Interviewer: How does a small protein grip a helical surface where leucines lie among charged and polar side chains? Our target is a type VI secretion system domain-containing protein from Pseudomonas viridiflava.

Its sequence: TPFADPATRAWVAASVMPHLQTNSAPRKVEVADTQPAWEVALEAALPILRKDGLKAAVQLLKQGLQKAQGGRARFFWQFALARLCFVAKKYELAKAQLETLDQTLQESGLHAWEPDLALGVLHLLHSCCELLPQNHVVRERKEEIYRRLCHLGLEVVLE

The starting minibinder, 63 residues long: SPSSEEAAARALYMSARQRRQLREMFSELIEEAEDEEDKELVKEFFELWEEEFFGEEEAERSN

Folding the sequences together gives this model.
């Protein structure tokens, strides 16, 4: 189908991903000094990851998660942990965390109120599926996620 | 319908079903890990997710 082929994926990436990054960091120029703590910590963890490995980098984010107040804040810290694992190329570990976050979004209804957050989780989950060893289970999951990305991305674009 | 803050608060507390699924996923990752370093890493992440959940349970049981 057109939505499952490479051209459709490229269109989704070009149309959806800029909105996600823009919305996840509301106009960085305008609010640069109010950057969320989880984002600052993730950026600081990346050089630690390269120098000292994933276990060391995780400790910085773990400290932030332990101090986070409220379910929304903790969700973002958990997403940052999953992203750190992804950057570290631990795709199955990242996928397990993202599957849990995706289920949490769906069961709580948060995806209806925070579509940009849902897009972020789904995009990274899809990327994990693309980078894992391919078999029929992984490919079927990847296509399912892709269809959800296309559906959600079209709603955002076609508003 | 619930606000995004109310929905996020519910996401903080995992159901018994979600807990069981989490344990199954991480148990599989531990069994399939290629070396001891990966196994320990997966266990550390499992503890982080368990701590989020079990911390709530301990608070409920503490009176």
């Amino acid at each position: 189908t057109p939505f499952a082929d490479p051209a459709t994926r490229a269109w989704v990436a070009a149309s959806v991903m800029p909105h996600l990054q823009t919305n996840s960091a509301p106009r960085k120029v305008e609010v640069a000094d109010t950057q969320p703590a989880w984002e600052v910590a993730l950026e600081a963890a990346l050089p630690i990851l390269r120098k000292d490995g994933l276990k060391a980098a995780v400790q910085l984010l773990k400290q932030g998660l332990q101090k986070a107040q409220g379910g929304r804040a903790r969700f973002f810290w958990q997403f940052a942990l999953a992203r750190l694992c992804f950057v570290a190329k631990k795709y199955e570990l990242a996928k397990a965390q993202l599957e849990t976050l995706d289920q949490t979004l769906q069961e709580s209804g948060l995806h209806a109120w925070e579509p940009d957050l849902a897009l972020g989780v789904l995009h990274l989950l899809h990327s994990c599926c693309e980078l894992l060893p391919q078999n029929h289970v992984v490919r079927e999951r990847k296509e399912e996620i892709y269809r959800r990305l296309c559906h959600l991305g079209l709603e955002v674009v076609l508003e | 319908s619930p606000s995004s803050e109310e929905a996020a608060a519910r996401a903080l507390y995992m159901s018994a079903r979600q807990r069981r699924q989490l344990r199954e996923m991480f148990s599989e990752l531990i069994e399939e890990a290629e070396d001891e370093e990966d196994k320990e890493l997966v266990k550390e992440f499992f503890e982080l997710w368990e701590e989020e959940f079990f911390g709530e349970e301990e608070a409920e049981r503490s009176n």

Designer: It has to cover greasy patches without stranding polar groups away from water. Every structure and effect here is computed, by comparing predicted interfaces, and none is measured.

Interviewer: We judge each round of binder mutations against the incumbent, the best design so far. The start has no reliable pose, so its contacts are unknown. Would p.Glu32Gln+p.Glu44Asp, in helices 2 and 3, make the modelled complex more or less stable?

Designer: About equally stable, so the start stays. Removing one charge and shortening another acidic side chain leaves the pose unresolved.

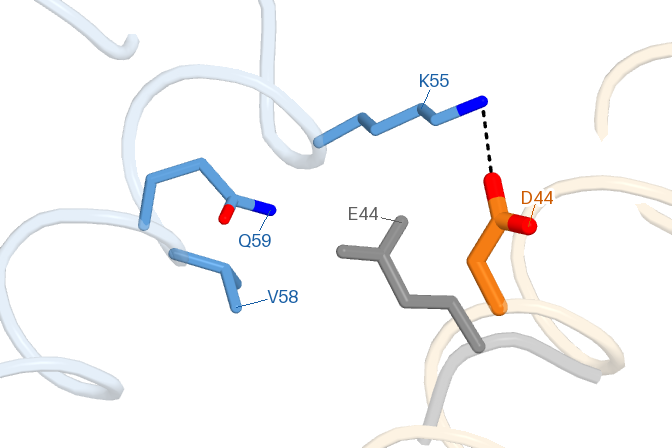
The p.Glu44Asp site, old side chain gray and new orange, with target Lys55, Val58 and Gln59 in blue. In every panel, a dashed line is a polar contact in that particular model; a bond that most other predictions lack is treated as absent in the text.

Interviewer: Is it correct that p.Leu22Glu+p.Leu48Ala, in the same helices, outperforms the incumbent?

Designer: No, it is predicted to underperform. Losing hydrophobic surface may hurt, but I cannot blame either mutation alone.

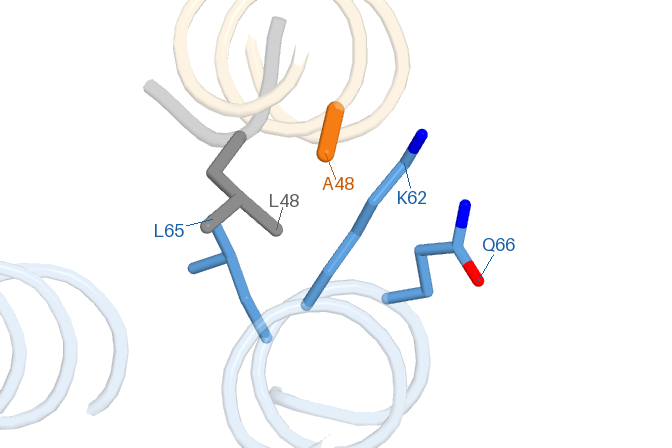
The p.Leu48Ala site with target Lys62, Leu65 and Gln66, the old binder overlaid on the new pose.

Interviewer: I'm worried p.Ala8Met+p.Arg10Phe, in helix 1, might wreck binding. Should I be?

Designer: No, predicted binding is about the same. The added hydrophobic bulk brings no dependable pose, and is not kept.

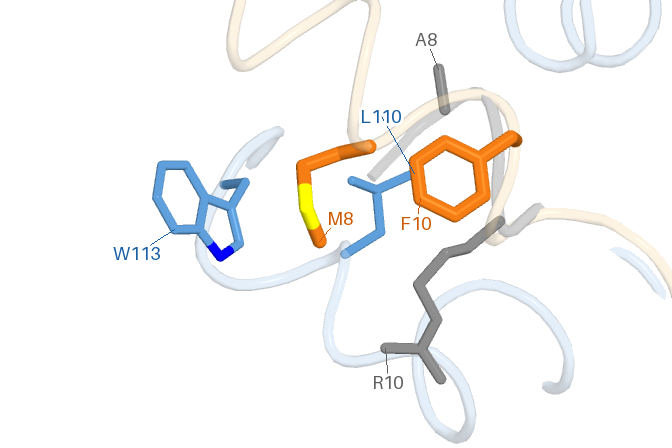
The p.Ala8Met+p.Arg10Phe sites with target Leu110 and Trp113, the old binder overlaid on the new pose.

Interviewer: Does p.Leu29Arg, in helix 2, make a better binder?

Designer: No, a poorer one in the prediction. A charge may be unwelcome here, though the placement is too uncertain to tell.

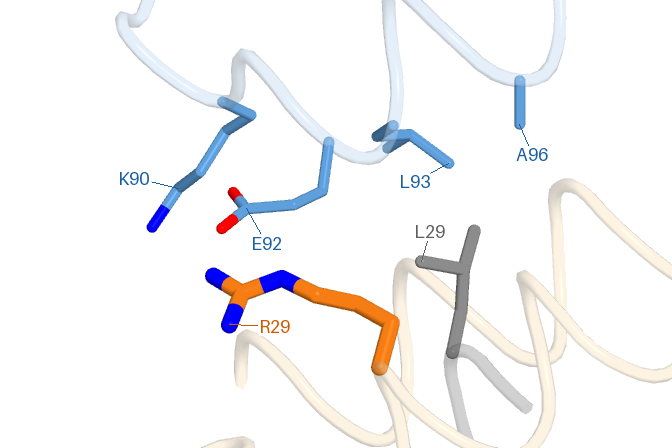
The p.Leu29Arg site with target Lys90, Glu92, Leu93 and Ala96.

Interviewer: Would p.Leu41Gln, in helix 3, bind better or worse?

Designer: Worse, as modelled. There is still no settled pose, but the position may prefer a nonpolar side chain.

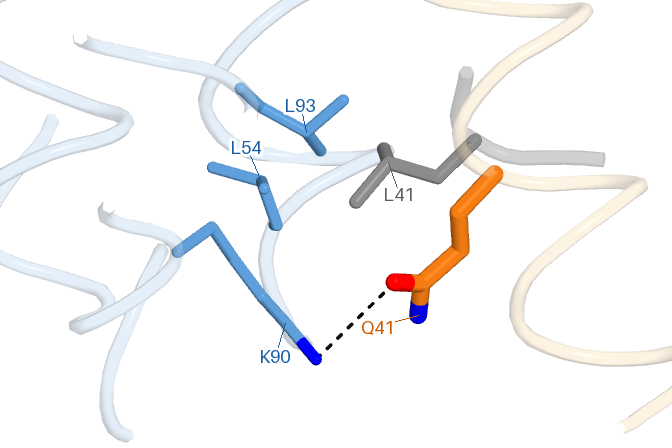
The p.Leu41Gln site with target Leu54, Lys90 and Leu93.

Interviewer: With p.Leu48Ile, in helix 3, would the complex be more or less stable?

Designer: Far more stable, by prediction, and this becomes the incumbent. A credible pose emerges, with Ile48 against target Lys62. Isoleucine branches nearer the backbone and may fit better, although that contact hardly explains so large a gain.

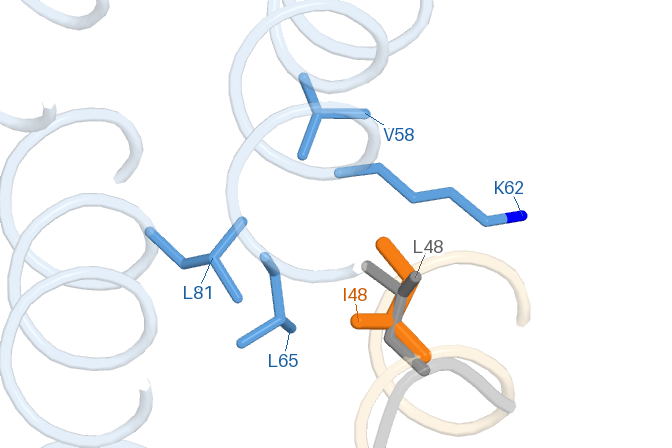
The p.Leu48Ile site with target Val58, Lys62, Leu65 and Leu81.

Interviewer: Binder Arg10 now rests on target Ser108. Does p.Arg10Thr outperform the incumbent?

Designer: No, it is expected to underperform. Thr10 makes no lasting contact, and binder Ser15 and Gln18 lose their respective contacts with target Glu107 and Gln103. The longer arginine may steady that region.

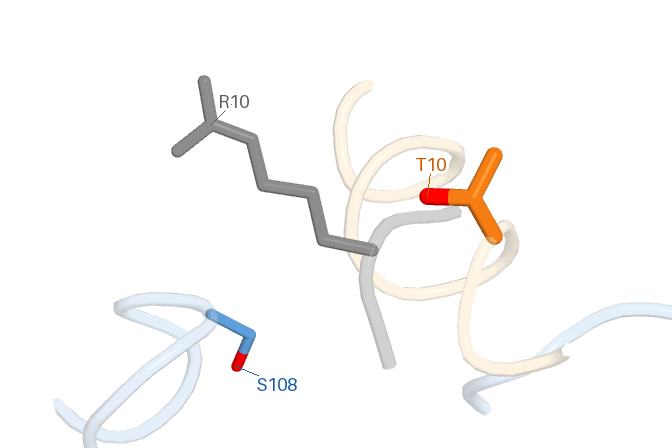
The p.Arg10Thr site with target Ser108.

Interviewer: Binder Met25, in helix 2, touches target Ala96 and Glu99, while binder Leu41 touches target Leu54, Lys55, Lys90 and Leu93. Should p.Met25Arg+p.Leu41Val worry me?

Designer: No, predicted binding improves, and both mutations join the incumbent. Arg25 keeps target Ala96 and forms a salt bridge with Glu92; Val41 keeps target Leu54 and Lys55. Binder Val42 now reaches target Leu93, and binder Glu51 pairs with target Lys62, though some contacts with target Gln103 and Glu107 go. Charge pairing or a closer fit could be responsible; neither mutation is isolated.

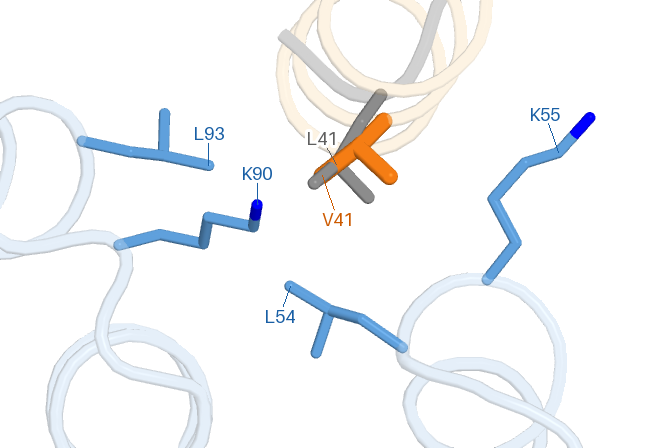
The p.Leu41Val site with target Leu54, Lys55, Lys90 and Leu93.

Interviewer: Binder Glu5 has no regular partner, while Trp49, in helix 3, lies against target Gln78, Leu81 and Gln97, hydrogen bonding to the last. Is p.Glu5Thr+p.Trp49Tyr a better binder?

Designer: No, they are predicted to be on par, so the incumbent stays. Tyr49 preserves those contacts, plausibly because it too is an aromatic hydrogen bond donor.

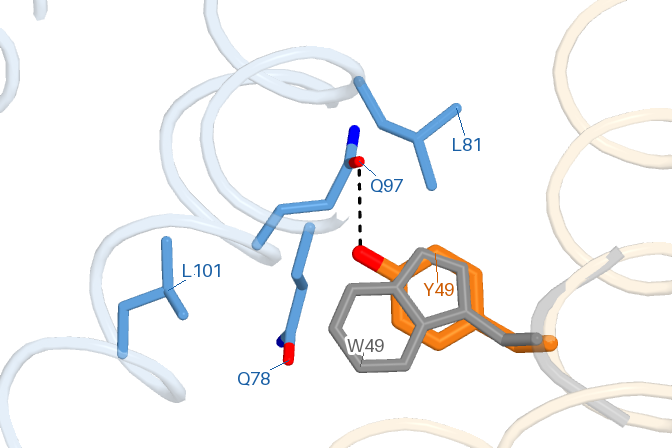
The p.Trp49Tyr site with target Gln78, Leu81, Gln97 and Leu101.

Interviewer: Would p.Trp49Tyr alone bind better or worse?

Designer: Neither, as modelled. Tyrosine again seems an adequate substitute, although binder Leu22 loses target Thr100 and binder Phe53 loses target Leu81. Tryptophan stays.

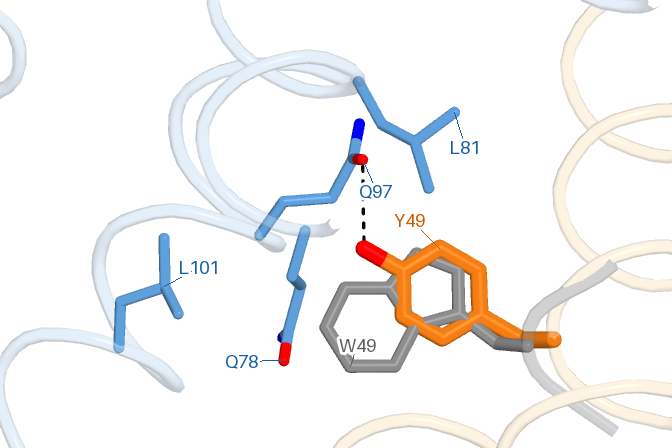
The lone p.Trp49Tyr mutation with target Gln78, Leu81, Gln97 and Leu101.

Interviewer: Binder Glu51, in helix 3, has that salt bridge to target Lys62. Would p.Glu51Pro make the complex more or less stable?

Designer: Less stable, the prediction says. The bridge disappears, as does binder Glu52's hydrogen bond to target Gln66. Proline lacks a backbone amide hydrogen and probably also distorts the helix.

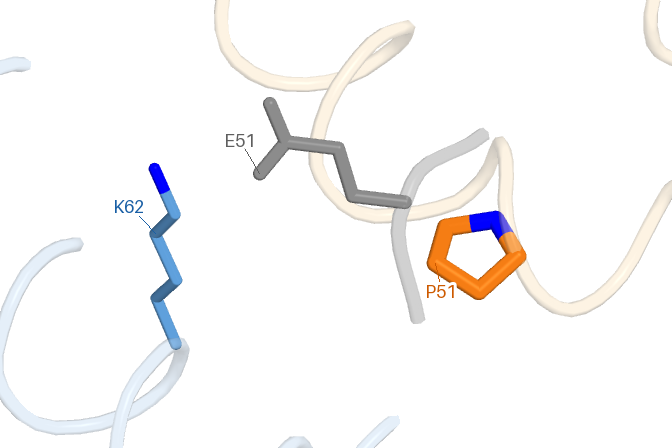
The p.Glu51Pro site with target Lys62.

Interviewer: Binder Ala9, in helix 1, makes no consistent contact; Phe45, in helix 3, sits among target Leu54, Val58, Leu81, Cys85 and Leu93. Is it fair to say p.Ala9Leu+p.Phe45Val outperforms the incumbent?

Designer: No, it underperforms in the prediction. Leu9 reaches target Arg72 and Leu110, but Val45 loses target Leu54 and Cys85 while gaining Gln97. I suspect an underfilled hydrophobic pocket, though the mutations come together.

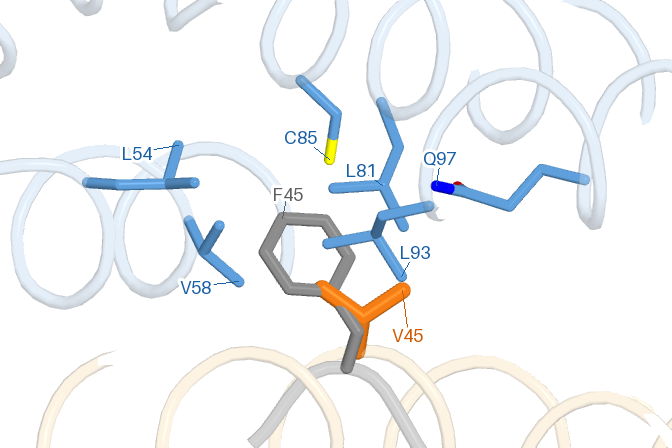
The p.Phe45Val site with target Leu54, Val58, Leu81, Cys85, Leu93 and Gln97.

Interviewer: In binder helix 1, Glu6 has no stable contact and Leu12 covers target Gly71 and Arg72. Should I fear p.Glu6Thr+p.Leu12Glu?

Designer: Yes, binding is predicted to worsen. Glu12 touches only target Gly71, forming no salt bridge with Arg72. That spot may favor nonpolar packing, though Thr6 could contribute.

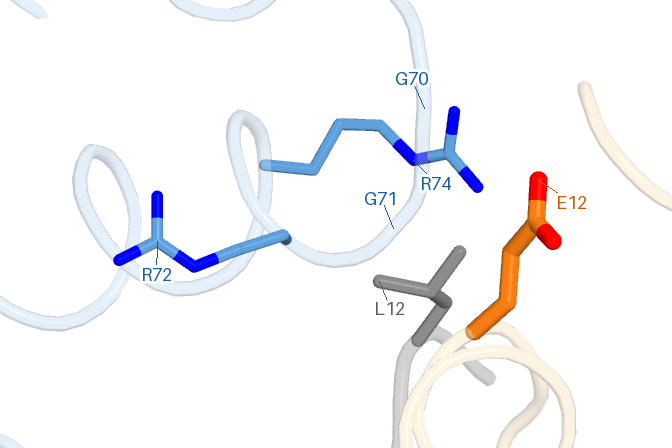
The p.Leu12Glu site with target Gly70, Gly71, Arg72 and Arg74.

Interviewer: Binder Ala59, in helix 4, has no steady partner, and Trp49 meets target Gln78, Leu81 and Gln97. Is p.Trp49Tyr+p.Ala59Glu the better binder?

Designer: No, it is computed to be level, and is not adopted. Tyr49 holds the same partners and Glu59 finds none, which probably explains the tie.

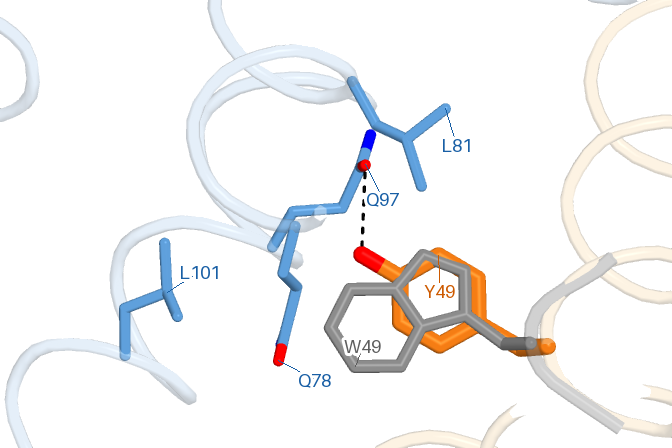
The p.Trp49Tyr site with target Gln78, Leu81, Gln97 and Leu101.

Interviewer: Binder Val42, in helix 3, leans on target Leu93. Would p.Val42Ile+p.Ala59Glu bind better or worse?

Designer: About the same, by prediction, so neither is kept. Ile42 meets the same leucine and Glu59 remains unengaged; the extra carbon apparently adds little.

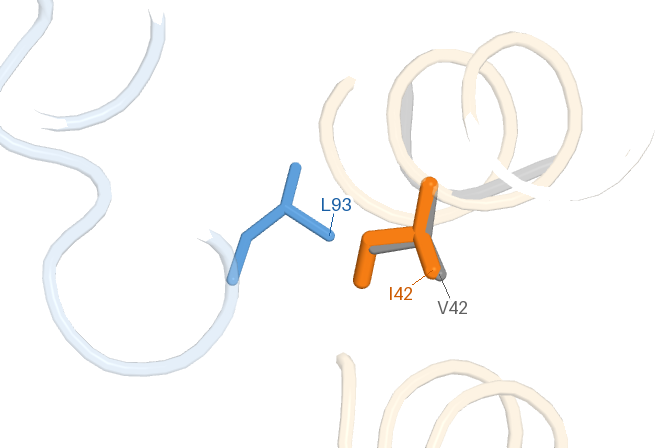
The p.Val42Ile site with target Leu93.

Interviewer: Binder Ser4, in helix 1, touches target Trp113. Would p.Ser4Val leave the complex more or less stable?

Designer: Less stable, as modelled. Val4 still touches that tryptophan, while binder Glu52 loses its packing against target Gln66. The contacts offer no clear explanation.

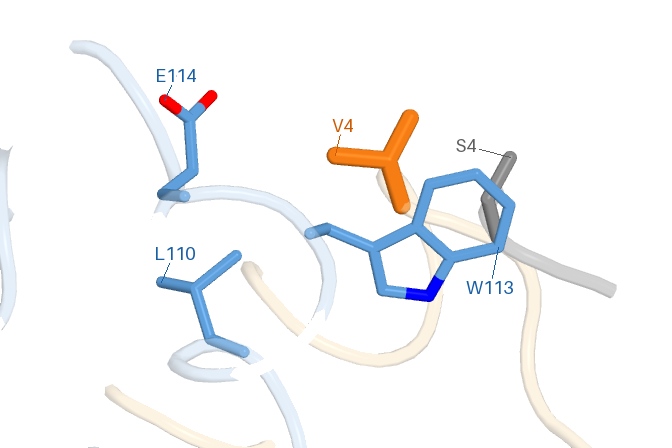
The p.Ser4Val site with target Leu110, Trp113 and Glu114.

Interviewer: Binder Glu52, in helix 3, lies against target Leu65 and Gln66, with a hydrogen bond to Gln66 and a backbone one to target Arg74. Does p.Glu52Trp outperform the incumbent?

Designer: No, predicted performance is on par. Trp52 keeps the packing and backbone bond, but the Gln66 hydrogen bond and binder Glu51's salt bridge vanish. The larger ring may compensate.

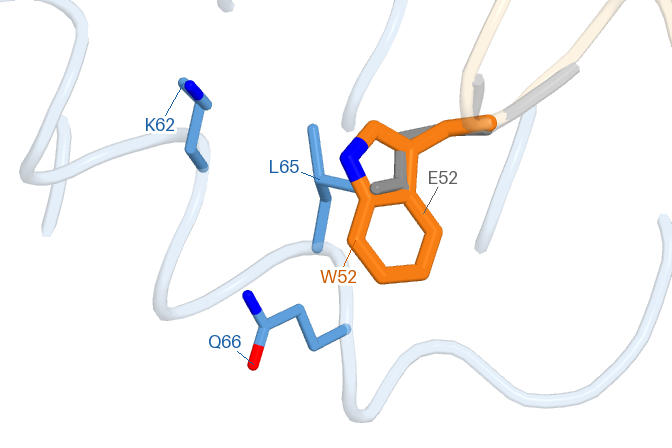
The p.Glu52Trp site with target Lys62, Leu65 and Gln66.

Interviewer: Which design comes out best overall?

Designer: The one carrying p.Met25Arg+p.Leu41Val+p.Leu48Ile, predicted to bind far better than the start, with a confidently modelled interface.

Its sequence: SPSSEEAAARALYMSARQRRQLRERFSELIEEAEDEEDKEVVKEFFEIWEEEFFGEEEAERSN

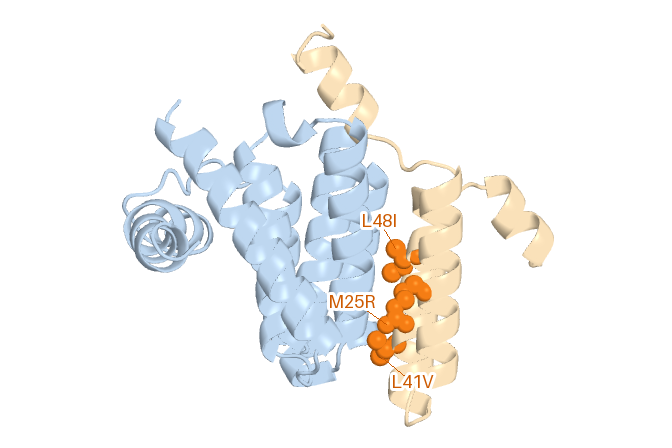
The whole final complex, target pale blue and binder pale orange, with side chains that differ from the start as orange spheres.

Interviewer: What does this target want from a binder?

Designer: The predictions favor a hydrophobic face on binder helix 3: isoleucine at 48 against target Val58 and Lys62, phenylalanine at 45 in the leucine-rich pocket, aliphatic residues at 41 and 42, and tryptophan or tyrosine at 49, hydrogen bonding to target Gln97. Around it, binder Arg17 and Arg25 pair with target Glu107 and Glu92, and binder Asp38, Glu40 and Glu51 with target Lys90, Lys55 and Lys62.

They disfavor arginine at binder position 29, glutamine at 41, proline at 51, threonine at 10 and valine at 4. Less certainly, since the evidence comes from paired mutations, they argue against small side chains at 45 and 48, and against glutamate at 12 and 22.